Engineer: How does a binder grip a surface where greasy side chains sit among so many charges? The target is an EF-hand domain-containing protein from an uncultured Sphingomonas, and the binder is an 80-residue minibinder.

Target: MKTIIIGLALVASCTAARAQTGALPAHLAKMDVDGDGKLSQAEFASDRAKVHKMLDANRDGKVTAEEATAYFVKIAPAEDPKTVKRIAEITSADTNGDGTTVGEMVAVRNADFTKRDKNGDGFLTAEDM

Starting binder: QLYATERQLRRLLRLLDRALADLPGDDDDPDPGSLYTVVKFVLKSDRRAVRRMLATGRRDKRDYRRIARVGIDAYEEWNQ

Co-folded model of the target and the binder:
Amino acid sequence: MKTIIIGLALVASCTAARAQTGALPAHLAKMDVDGDGKLSQAEFASDRAKVHKMLDANRDGKVTAEEATAYFVKIAPAEDPKTVKRIAEITSADTNGDGTTVGEMVAVRNADFTKRDKNGDGFLTAEDM
Amino acid sequence: QLYATERQLRRLLRLLDRALADLPGDDDDPDPGSLYTVVKFVLKSDRRAVRRMLATGRRDKRDYRRIARVGIDAYEEWNQ
């Protein structure tokens, strides 16, 4: 991926990015690497590792409720509905009570993908949002 | 010695404005936990903090360094 983006794929990526912005909502458009207006299950979950890395302050692979709270309250008050939602999304994925792993965050996205993929064809489109 | 200069803050503000211009869309994103939404959220917060430092003259170097490293690094992860 990195090498392809740096090399010849830069031209193709620019073309695909323009197609993405015309079809999918902004929060998903960049994850549609092929620019075909569809997201695979893997693409829909592809940002989980990066988000987890941003939240995992002690780098132990587990984001606790305390870590998620500490991150998001620096930016908006704890009682802001968006803050509550962001923290709850992380903490509700924690099946063991010892902190949320990347794998647990991916599992939540995979379940959401299955729920949204009404035709069962393995892709989400703007209509499925 | 613990203070960012006005020039440093204005340069950082321009970088934040450019990064935010690359992330169009509104705040009513139905997926508040996505990388896009979190990065946009961080960048907006950082821009607000830099604007406050410029307006008040309280230019703590530690806050400047955090923003220059953490906020922009989050945007670079988005653009990899």
């Amino acid at each position: 991926m990195k090498t392809i983006i740096i090399g010849l794929a830069l031209v193709a990526s620019c073309t695909a990015a323009r197609a993405q912005t015309g079809a999918l909502p902004a929060h998903l458009a960049k994850m549609d690497v092929d620019g075909d207006g569809k997201l695979s299950q893997a693409e829909f979950a592809s940002d989980r590792a990066k988000v987890h890395k941003m939240l995992d302050a002690n780098r132990d692979g587990k984001v606790t409720a305390e870590e998620a709270t500490a991150y998001f309250v620096k930016i908006a008050p704890a009682e802001d509905p968006k803050t509550v939602k962001r923290i709850a999304e992380i903490t509700s994925a924690d099946t063991n009570g010892d902190g949320t792993t990347v794998g647990e965050m991916v599992a939540v996205r995979n379940a959401d993908f299955t729920k949204r993929d009404k035709n069962g064809d393995g892709f989400l489109t703007a209509e499925d949002m | 010695q613990l203070y960012a200069t006005e020039r440093q803050l204005r340069r950082l503000l321009r970088l934040l404005d450019r990064a935010l211009a690359d992330l169009p869309g509104d705040d009513d994103d139905p997926d508040p936990g996505s990388l896009y939404t979190v990065v946009k959220f961080v960048l907006k917060s950082d821009r607000r903090a830099v604007r406050r430092m410029l307006a008040t003259g309280r230019r703590d170097k530690r806050d400047y360094r955090r923003i220059a490293r953490v906020g922009i690094d989050a945007y670079e992860e988005w653009n990899q």

Analyst: It has to cover the nonpolar patches without stranding charges away from water. Initially, the binder's second helix lies against target Val51, Met54, Tyr71, Phe72 and Ile75. The acidic loop before it reaches target His27 and Arg109, and the third helix meets target Lys30, Lys50 and Lys53. Structures and binding changes alike are computer predictions, not lab measurements.

Engineer: Do Asp29His and Glu77Trp together reduce the binder's affinity?

Analyst: Yes, predicted affinity falls sharply, and no reliable placement emerges. Asp29 has no stable partner, but Glu77 forms a salt bridge with target Lys53. Tryptophan cannot supply that charge, a plausible cost, though either swap could be responsible.

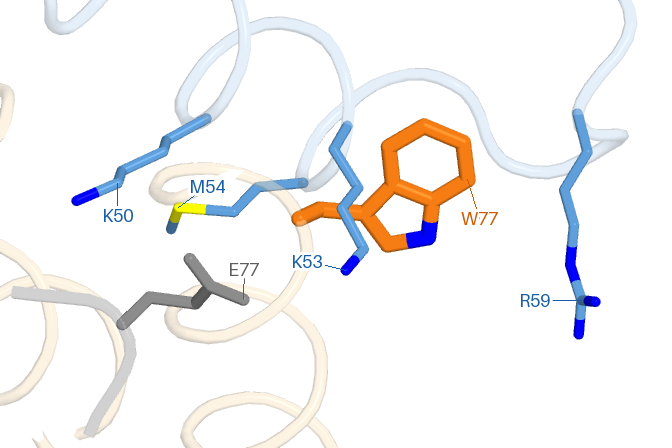
Glu77Trp overlaid on the earlier pose near target Lys50, Lys53 and Met54, with the old side chain gray, the new one orange and target residues blue. These views use one predicted model apiece and draw its polar contacts as dashes; the text follows the consensus of the predictions, so the two can differ.

Engineer: Classify Asp31Val as affinity-enhancing, affinity-reducing or neutral.

Analyst: Strongly affinity-reducing, as modelled. Asp31 rests on target His27 and pairs with target Arg109, while sitting near the like charge of target Glu89. Valine removes both attraction and repulsion, and in this loop the trade leaves no convincing complex.

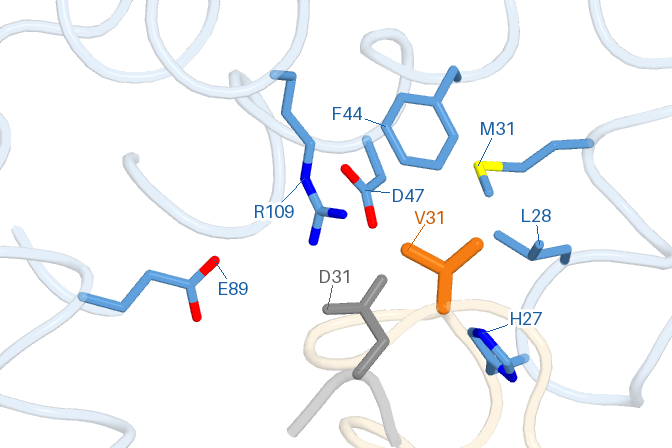
Asp31Val overlaid on the earlier pose near target His27, Glu89 and Arg109.

Engineer: After Asp27Tyr and Phe41Tyr, does binding go down?

Analyst: Yes, predicted binding drops, and the placement becomes uncertain. Asp27 has no lasting contact, whereas Phe41 nestles against target Ile75, Ala76 and Arg86. An added hydroxyl may be hard to bury there, but the swaps are not separated.

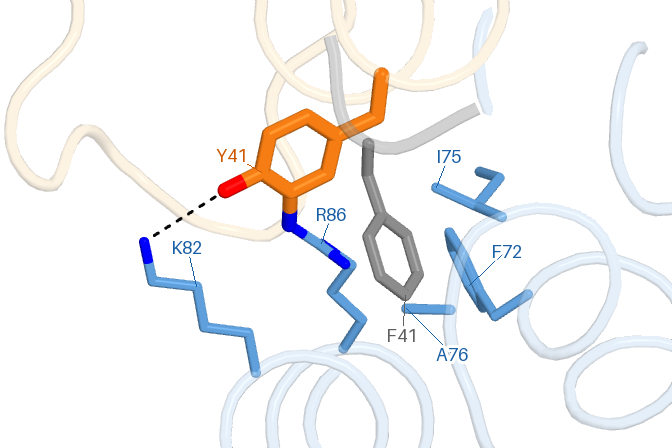
Phe41Tyr beside target Phe72, Ile75, Ala76 and Arg86.

Engineer: Do Asp29Leu and Asn79Asp strengthen or weaken the complex?

Analyst: They weaken it greatly in the prediction, leaving no trustworthy pose. Asp29 has no regular partner and Asn79 only grazes target Lys30, so the contacts do not explain the loss.

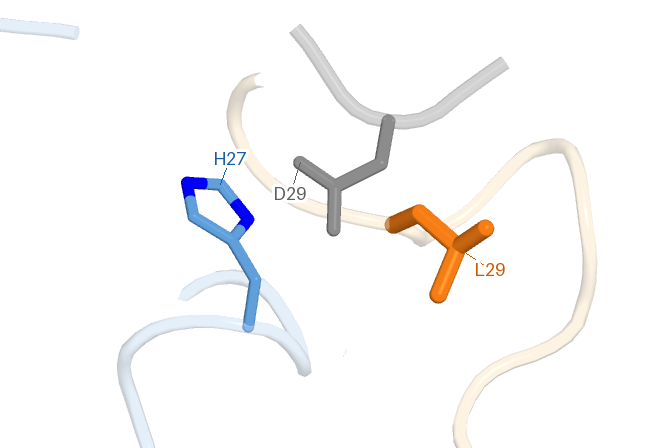
Asp29Leu overlaid on the earlier pose near target His27.

Engineer: True or false: Asp29Ala with Asn79Val would outperform the current lead.

Analyst: False, it is expected to bind far worse, again without a settled pose. All three designs replacing Asp29 fare badly, hinting that aspartate helps shape the loop, but each carries a second swap.

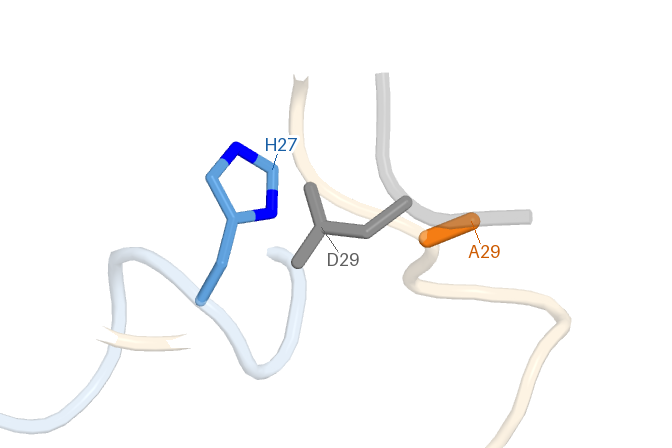
Asp29Ala overlaid on the earlier pose near target His27.

Engineer: Ser34Tyr with Val42Trp would impair recognition of the target. True?

Analyst: True, predicted recognition suffers badly. Ser34 skims target His27, Asp47 and Arg48, among others, while Val42 fits against target Tyr71 and Ile75. Either large ring could crowd the interface, though no dependable pose is available to show it.

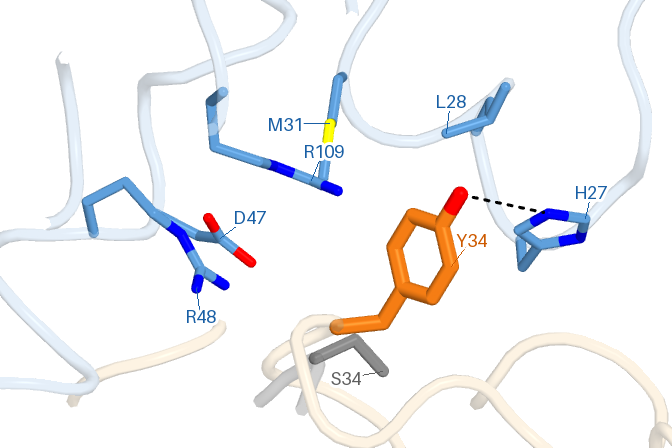
Ser34Tyr beside target His27, Asp47, Arg48 and Arg109.

Engineer: Do Leu15Ile and Trp78Tyr reduce affinity?

Analyst: No, predicted affinity increases, and this design becomes the current lead. Position 15, in the first helix, stays off the interface. Tyr78 leans on target Lys30 as tryptophan does. A smaller, more polar ring may suit that lysine, but the contacts single out neither swap.

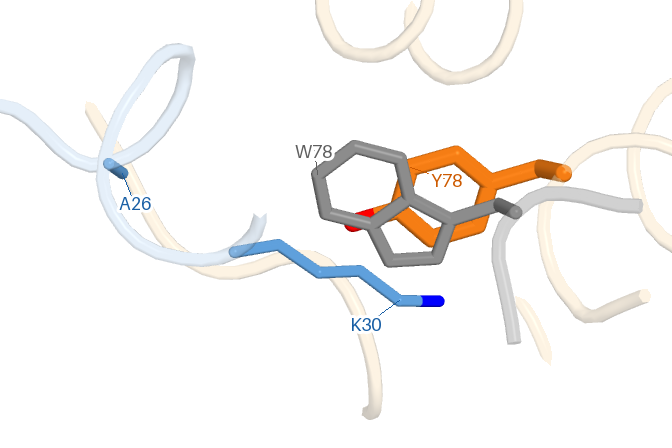
Trp78Tyr beside target Ala26 and Lys30.

Engineer: How would you classify Asp31Val combined with Arg66Met?

Analyst: Strongly affinity-reducing in the prediction, with no clear docking position. The salt bridge from Asp31 to target Arg109 is given up, along with a third-helix arginine that brushes target Lys74. The pair leaves each swap's share unknown.

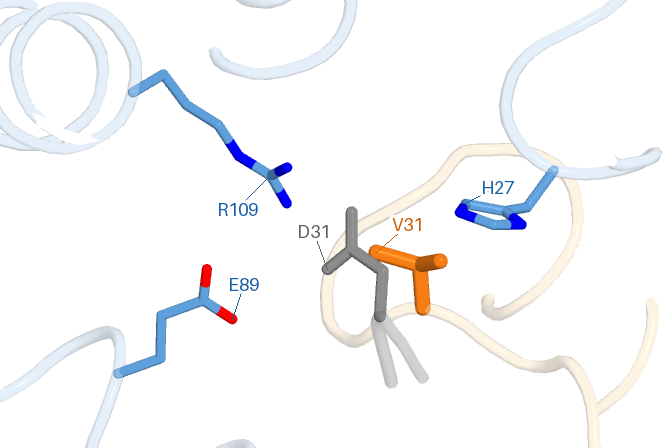
Asp31Val overlaid on the earlier pose near target His27, Glu89 and Arg109.

Engineer: Does binding go down with Asp31Val and Asp46Ala?

Analyst: Yes, computed binding falls steeply and the pose is unresolved. Asp46, in the second helix, has no consistent target contact. Losing Asp31's charge pair may matter in this loop, though an indirect effect of Ala46 remains possible.

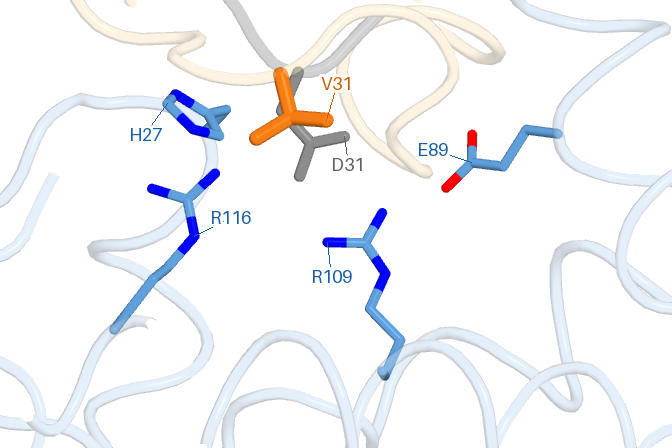
Asp31Val overlaid on the earlier pose near target His27, Glu89, Arg109 and Arg116.

Engineer: Do Leu23Phe and Pro30Ile strengthen or weaken the complex?

Analyst: They strengthen the modelled complex, and both join the current lead. Phe23 stays clear of the target, and Ile30 takes over proline's contact with target His27. Binder Asp29 gains a salt bridge to target Lys82, and binder Ser45 shifts its hydrogen bond from the backbone of target Ile75 to that of Lys74. Removing proline's ring may let the loop settle differently, although Phe23 could contribute too.

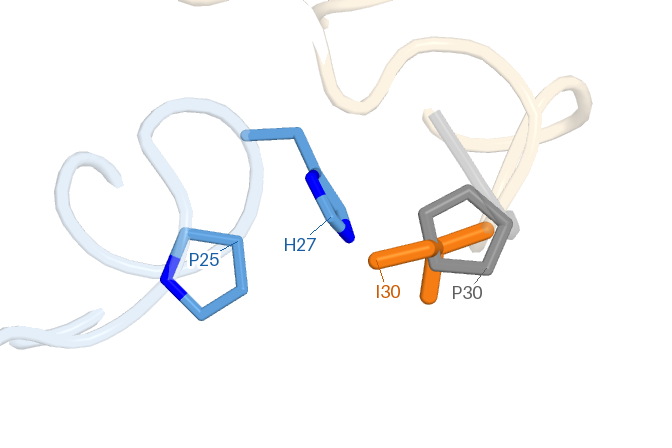
Pro30Ile beside target Pro25 and His27.

Engineer: True or false: Asp31Glu with Phe41Thr would beat the current lead.

Analyst: False, it is predicted to bind less well, in a different pose. Glu31 keeps the charge but touches target Pro25 instead of pairing with target Arg109. Thr41 scarcely reaches target Ile75, whereas phenylalanine covers both Ile75 and Lys82. Either loss could account for the decline.

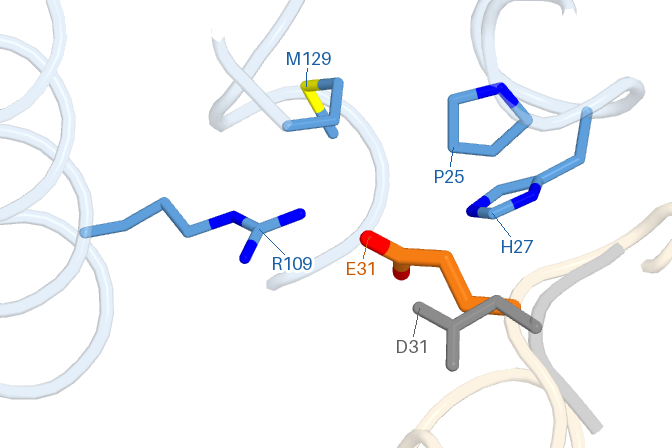
Asp31Glu near target Pro25, His27 and Arg109, with the old binder overlaid on the new pose.

Engineer: Arg48Lys with Ala74Tyr would impair recognition. True?

Analyst: True, and severely, by prediction. Lys48 loses arginine's faint touch on target Ile75. Tyr74, in the third helix, presses on target Met54, but the binder shifts, and its Val38, Val39 and Val42 lose target Phe72, Met54 and Tyr71, respectively. The ring may wedge the second helix away, though its effect is not isolated.

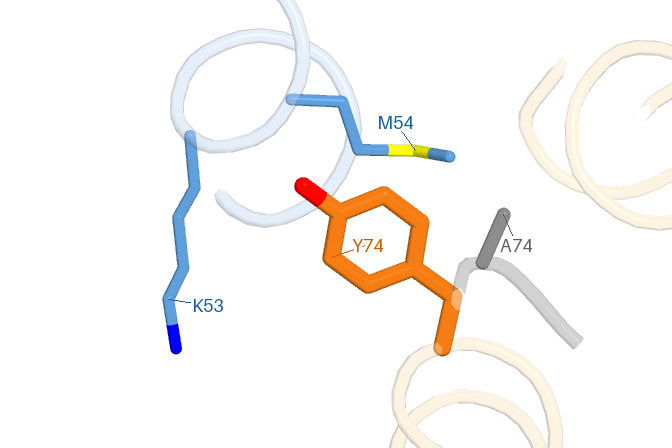
Ala74Tyr beside target Lys53 and Met54.

Engineer: Does Tyr78Thr reduce affinity?

Analyst: Yes, predicted affinity decreases. In the current lead, Tyr78 lightly touches target Lys30 and Lys50, while threonine keeps only the Lys50 touch. An aromatic ring's reach toward the lysine chains seems useful even at this edge.

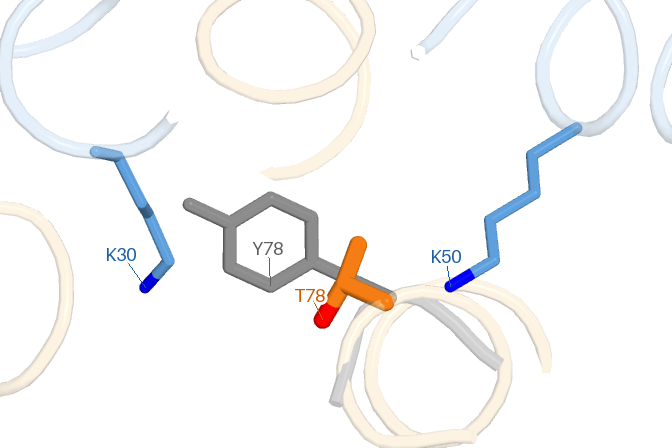
Tyr78Thr beside target Lys30 and Lys50.

Engineer: Where do Leu35Glu and Tyr78Asn fall: enhancing, reducing or neutral?

Analyst: Strongly affinity-reducing, as computed. Glu35 gains a salt bridge with target Lys50 but gives up leucine's contact with target Val51, and Asn78 leaves both target lysines. The binder shifts, and its Val39 and Val42 lose their nonpolar partners. One charge pair apparently cannot repay all that.

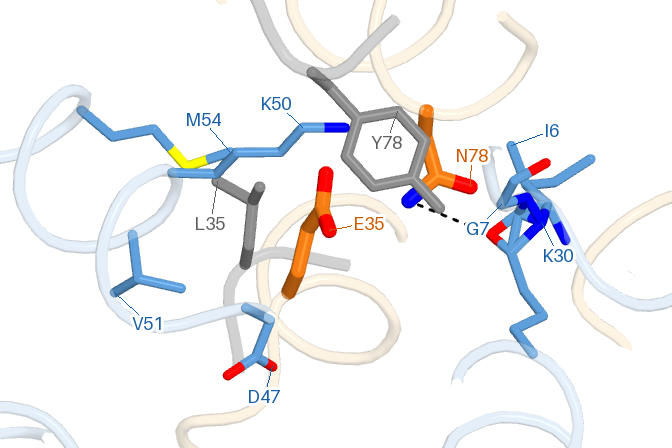
Leu35Glu and Tyr78Asn with target Lys30, Asp47, Lys50 and Val51.

Engineer: With Asp31Val alone on the current lead, does binding go down?

Analyst: No, predicted binding rises greatly, making this the current lead. The pose shifts, and Val31 tucks against target Leu28, Phe44 and Arg109, hydrogen-bonding to target His27 through the backbone. Binder Ile30 adds backbone hydrogen bonds with target His27 and Arg116. These gains, and relief from repulsion by target Glu89, seem to outweigh the lost salt bridges at positions 29 and 31. Every earlier Val31 design has proline at 30, so Ile30 may let valine reach this patch, though other residues differ too.

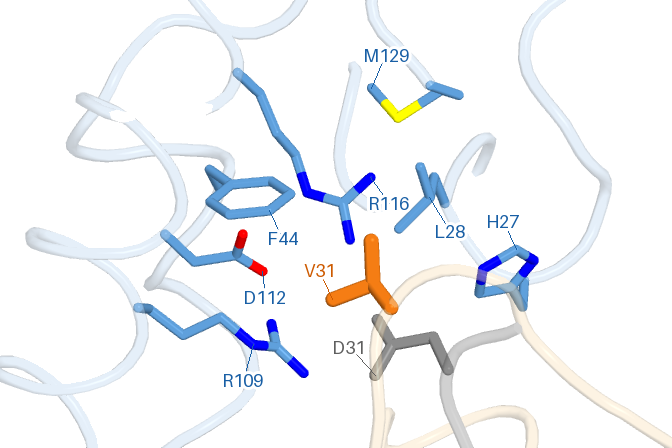
Asp31Val near target His27, Leu28, Phe44 and Arg109, with the old binder overlaid on the new pose.

Engineer: Do Arg58Asn and Arg66Met strengthen or weaken the complex?

Analyst: They weaken it drastically in the prediction, and no credible pose remains. Arg58 sits in a loop off the interface, but Arg66 now lies along target Lys74 and hydrogen-bonds to its backbone. Methionine's side chain cannot donate that bond, making it the likelier cause.

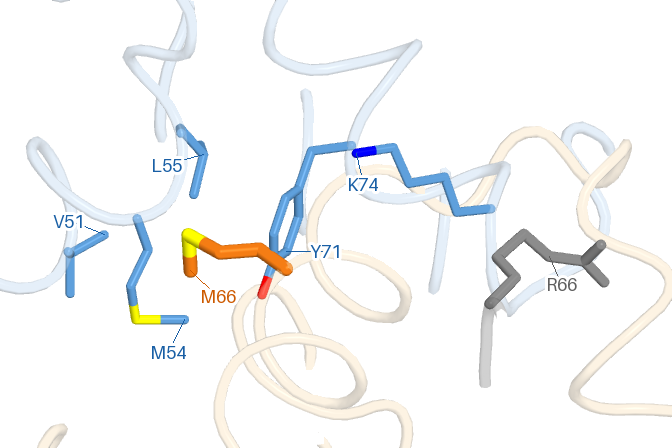
Arg66Met overlaid on the earlier pose near target Met54, Tyr71 and Lys74.

Engineer: True or false: Ala49Val would outperform the current lead.

Analyst: False, it is expected to underperform. Neither residue holds a target contact from this second-helix position, yet binder Ile30 and Val31 lose their backbone bonds to target His27. The effect looks indirect, and the contacts do not reveal its route.

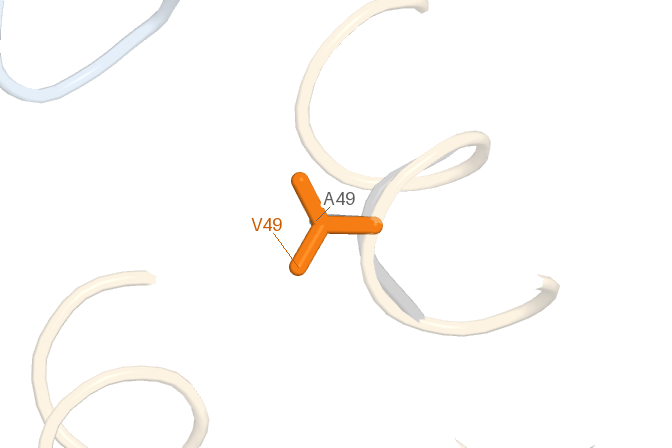
Ala49Val with the old binder overlaid on the new pose and no target residue close enough to draw.

Engineer: Arg48Lys with Arg66Met would impair recognition. True?

Analyst: True, modelled recognition deteriorates sharply, with no firm placement. Arg48 has no stable contact in the current lead, pointing again to Arg66's bond with target Lys74. Still, both swaps appear only in paired designs, so neither is singled out.

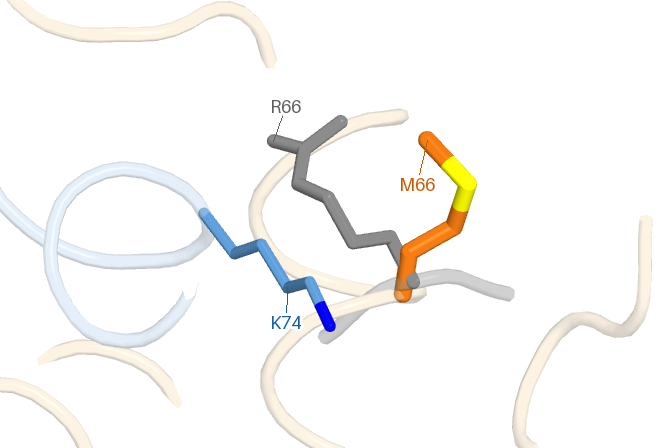
Arg66Met overlaid on the earlier pose near target Lys74.

Engineer: Do Ala21Glu and Ala49Val reduce affinity?

Analyst: No, predicted affinity is about steady, and the current lead stays. Glu21, in the first helix, is off the interface, and Val49 just brushes target Ile75. Binder Ile30 and Val31 again lose their bonds to target His27, but binder Asp26 gains one, and binder Asp29 pairs with target Arg86. Glu21 seems to offset Val49 indirectly.

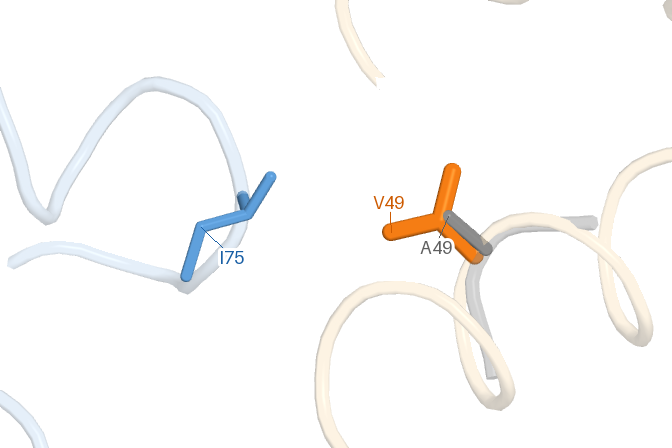
Ala49Val beside target Ile75.

Engineer: Which design comes out best overall?

Analyst: The one carrying Leu15Ile, Leu23Phe, Pro30Ile, Asp31Val and Trp78Tyr. It is predicted to bind far better than the start, with a confidently modelled interface.

Final binder: QLYATERQLRRLLRILDRALADFPGDDDDIVPGSLYTVVKFVLKSDRRAVRRMLATGRRDKRDYRRIARVGIDAYEEYNQ

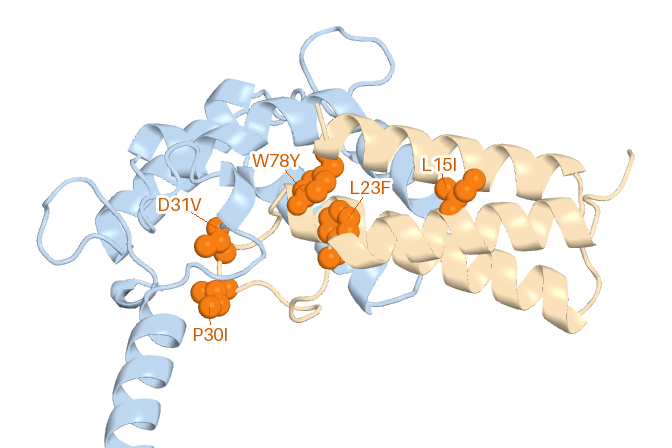
The final complex, with the target pale blue, the binder pale orange and side chains that differ from the start as orange spheres.

Engineer: So what does this target want from a binder?

Analyst: The predictions favor a loop with nonpolar Ile30 and Val31, its backbone bonded to target His27 and its valine against target Leu28 and Phe44. That valine pays off only in the later setting that includes Ile30. Along the second helix, they favor nonpolar packing: Leu35 on target Val51, Val38 and Phe41 on target Phe72, Val39 on target Met54 and Val42 on target Tyr71. The third helix serves the target's lysines, with Arg66 bonding to the backbone of Lys74, acidic Glu77 pairing with Lys53 and aromatic Tyr78 resting on Lys30.

They disfavor threonine at binder position 78 and valine at 49 by itself. On the weaker evidence of paired swaps, they also discourage large rings at 34, 42 or 74, polar replacements at 35 or 41, and giving up Asp29, Arg66 or Glu77.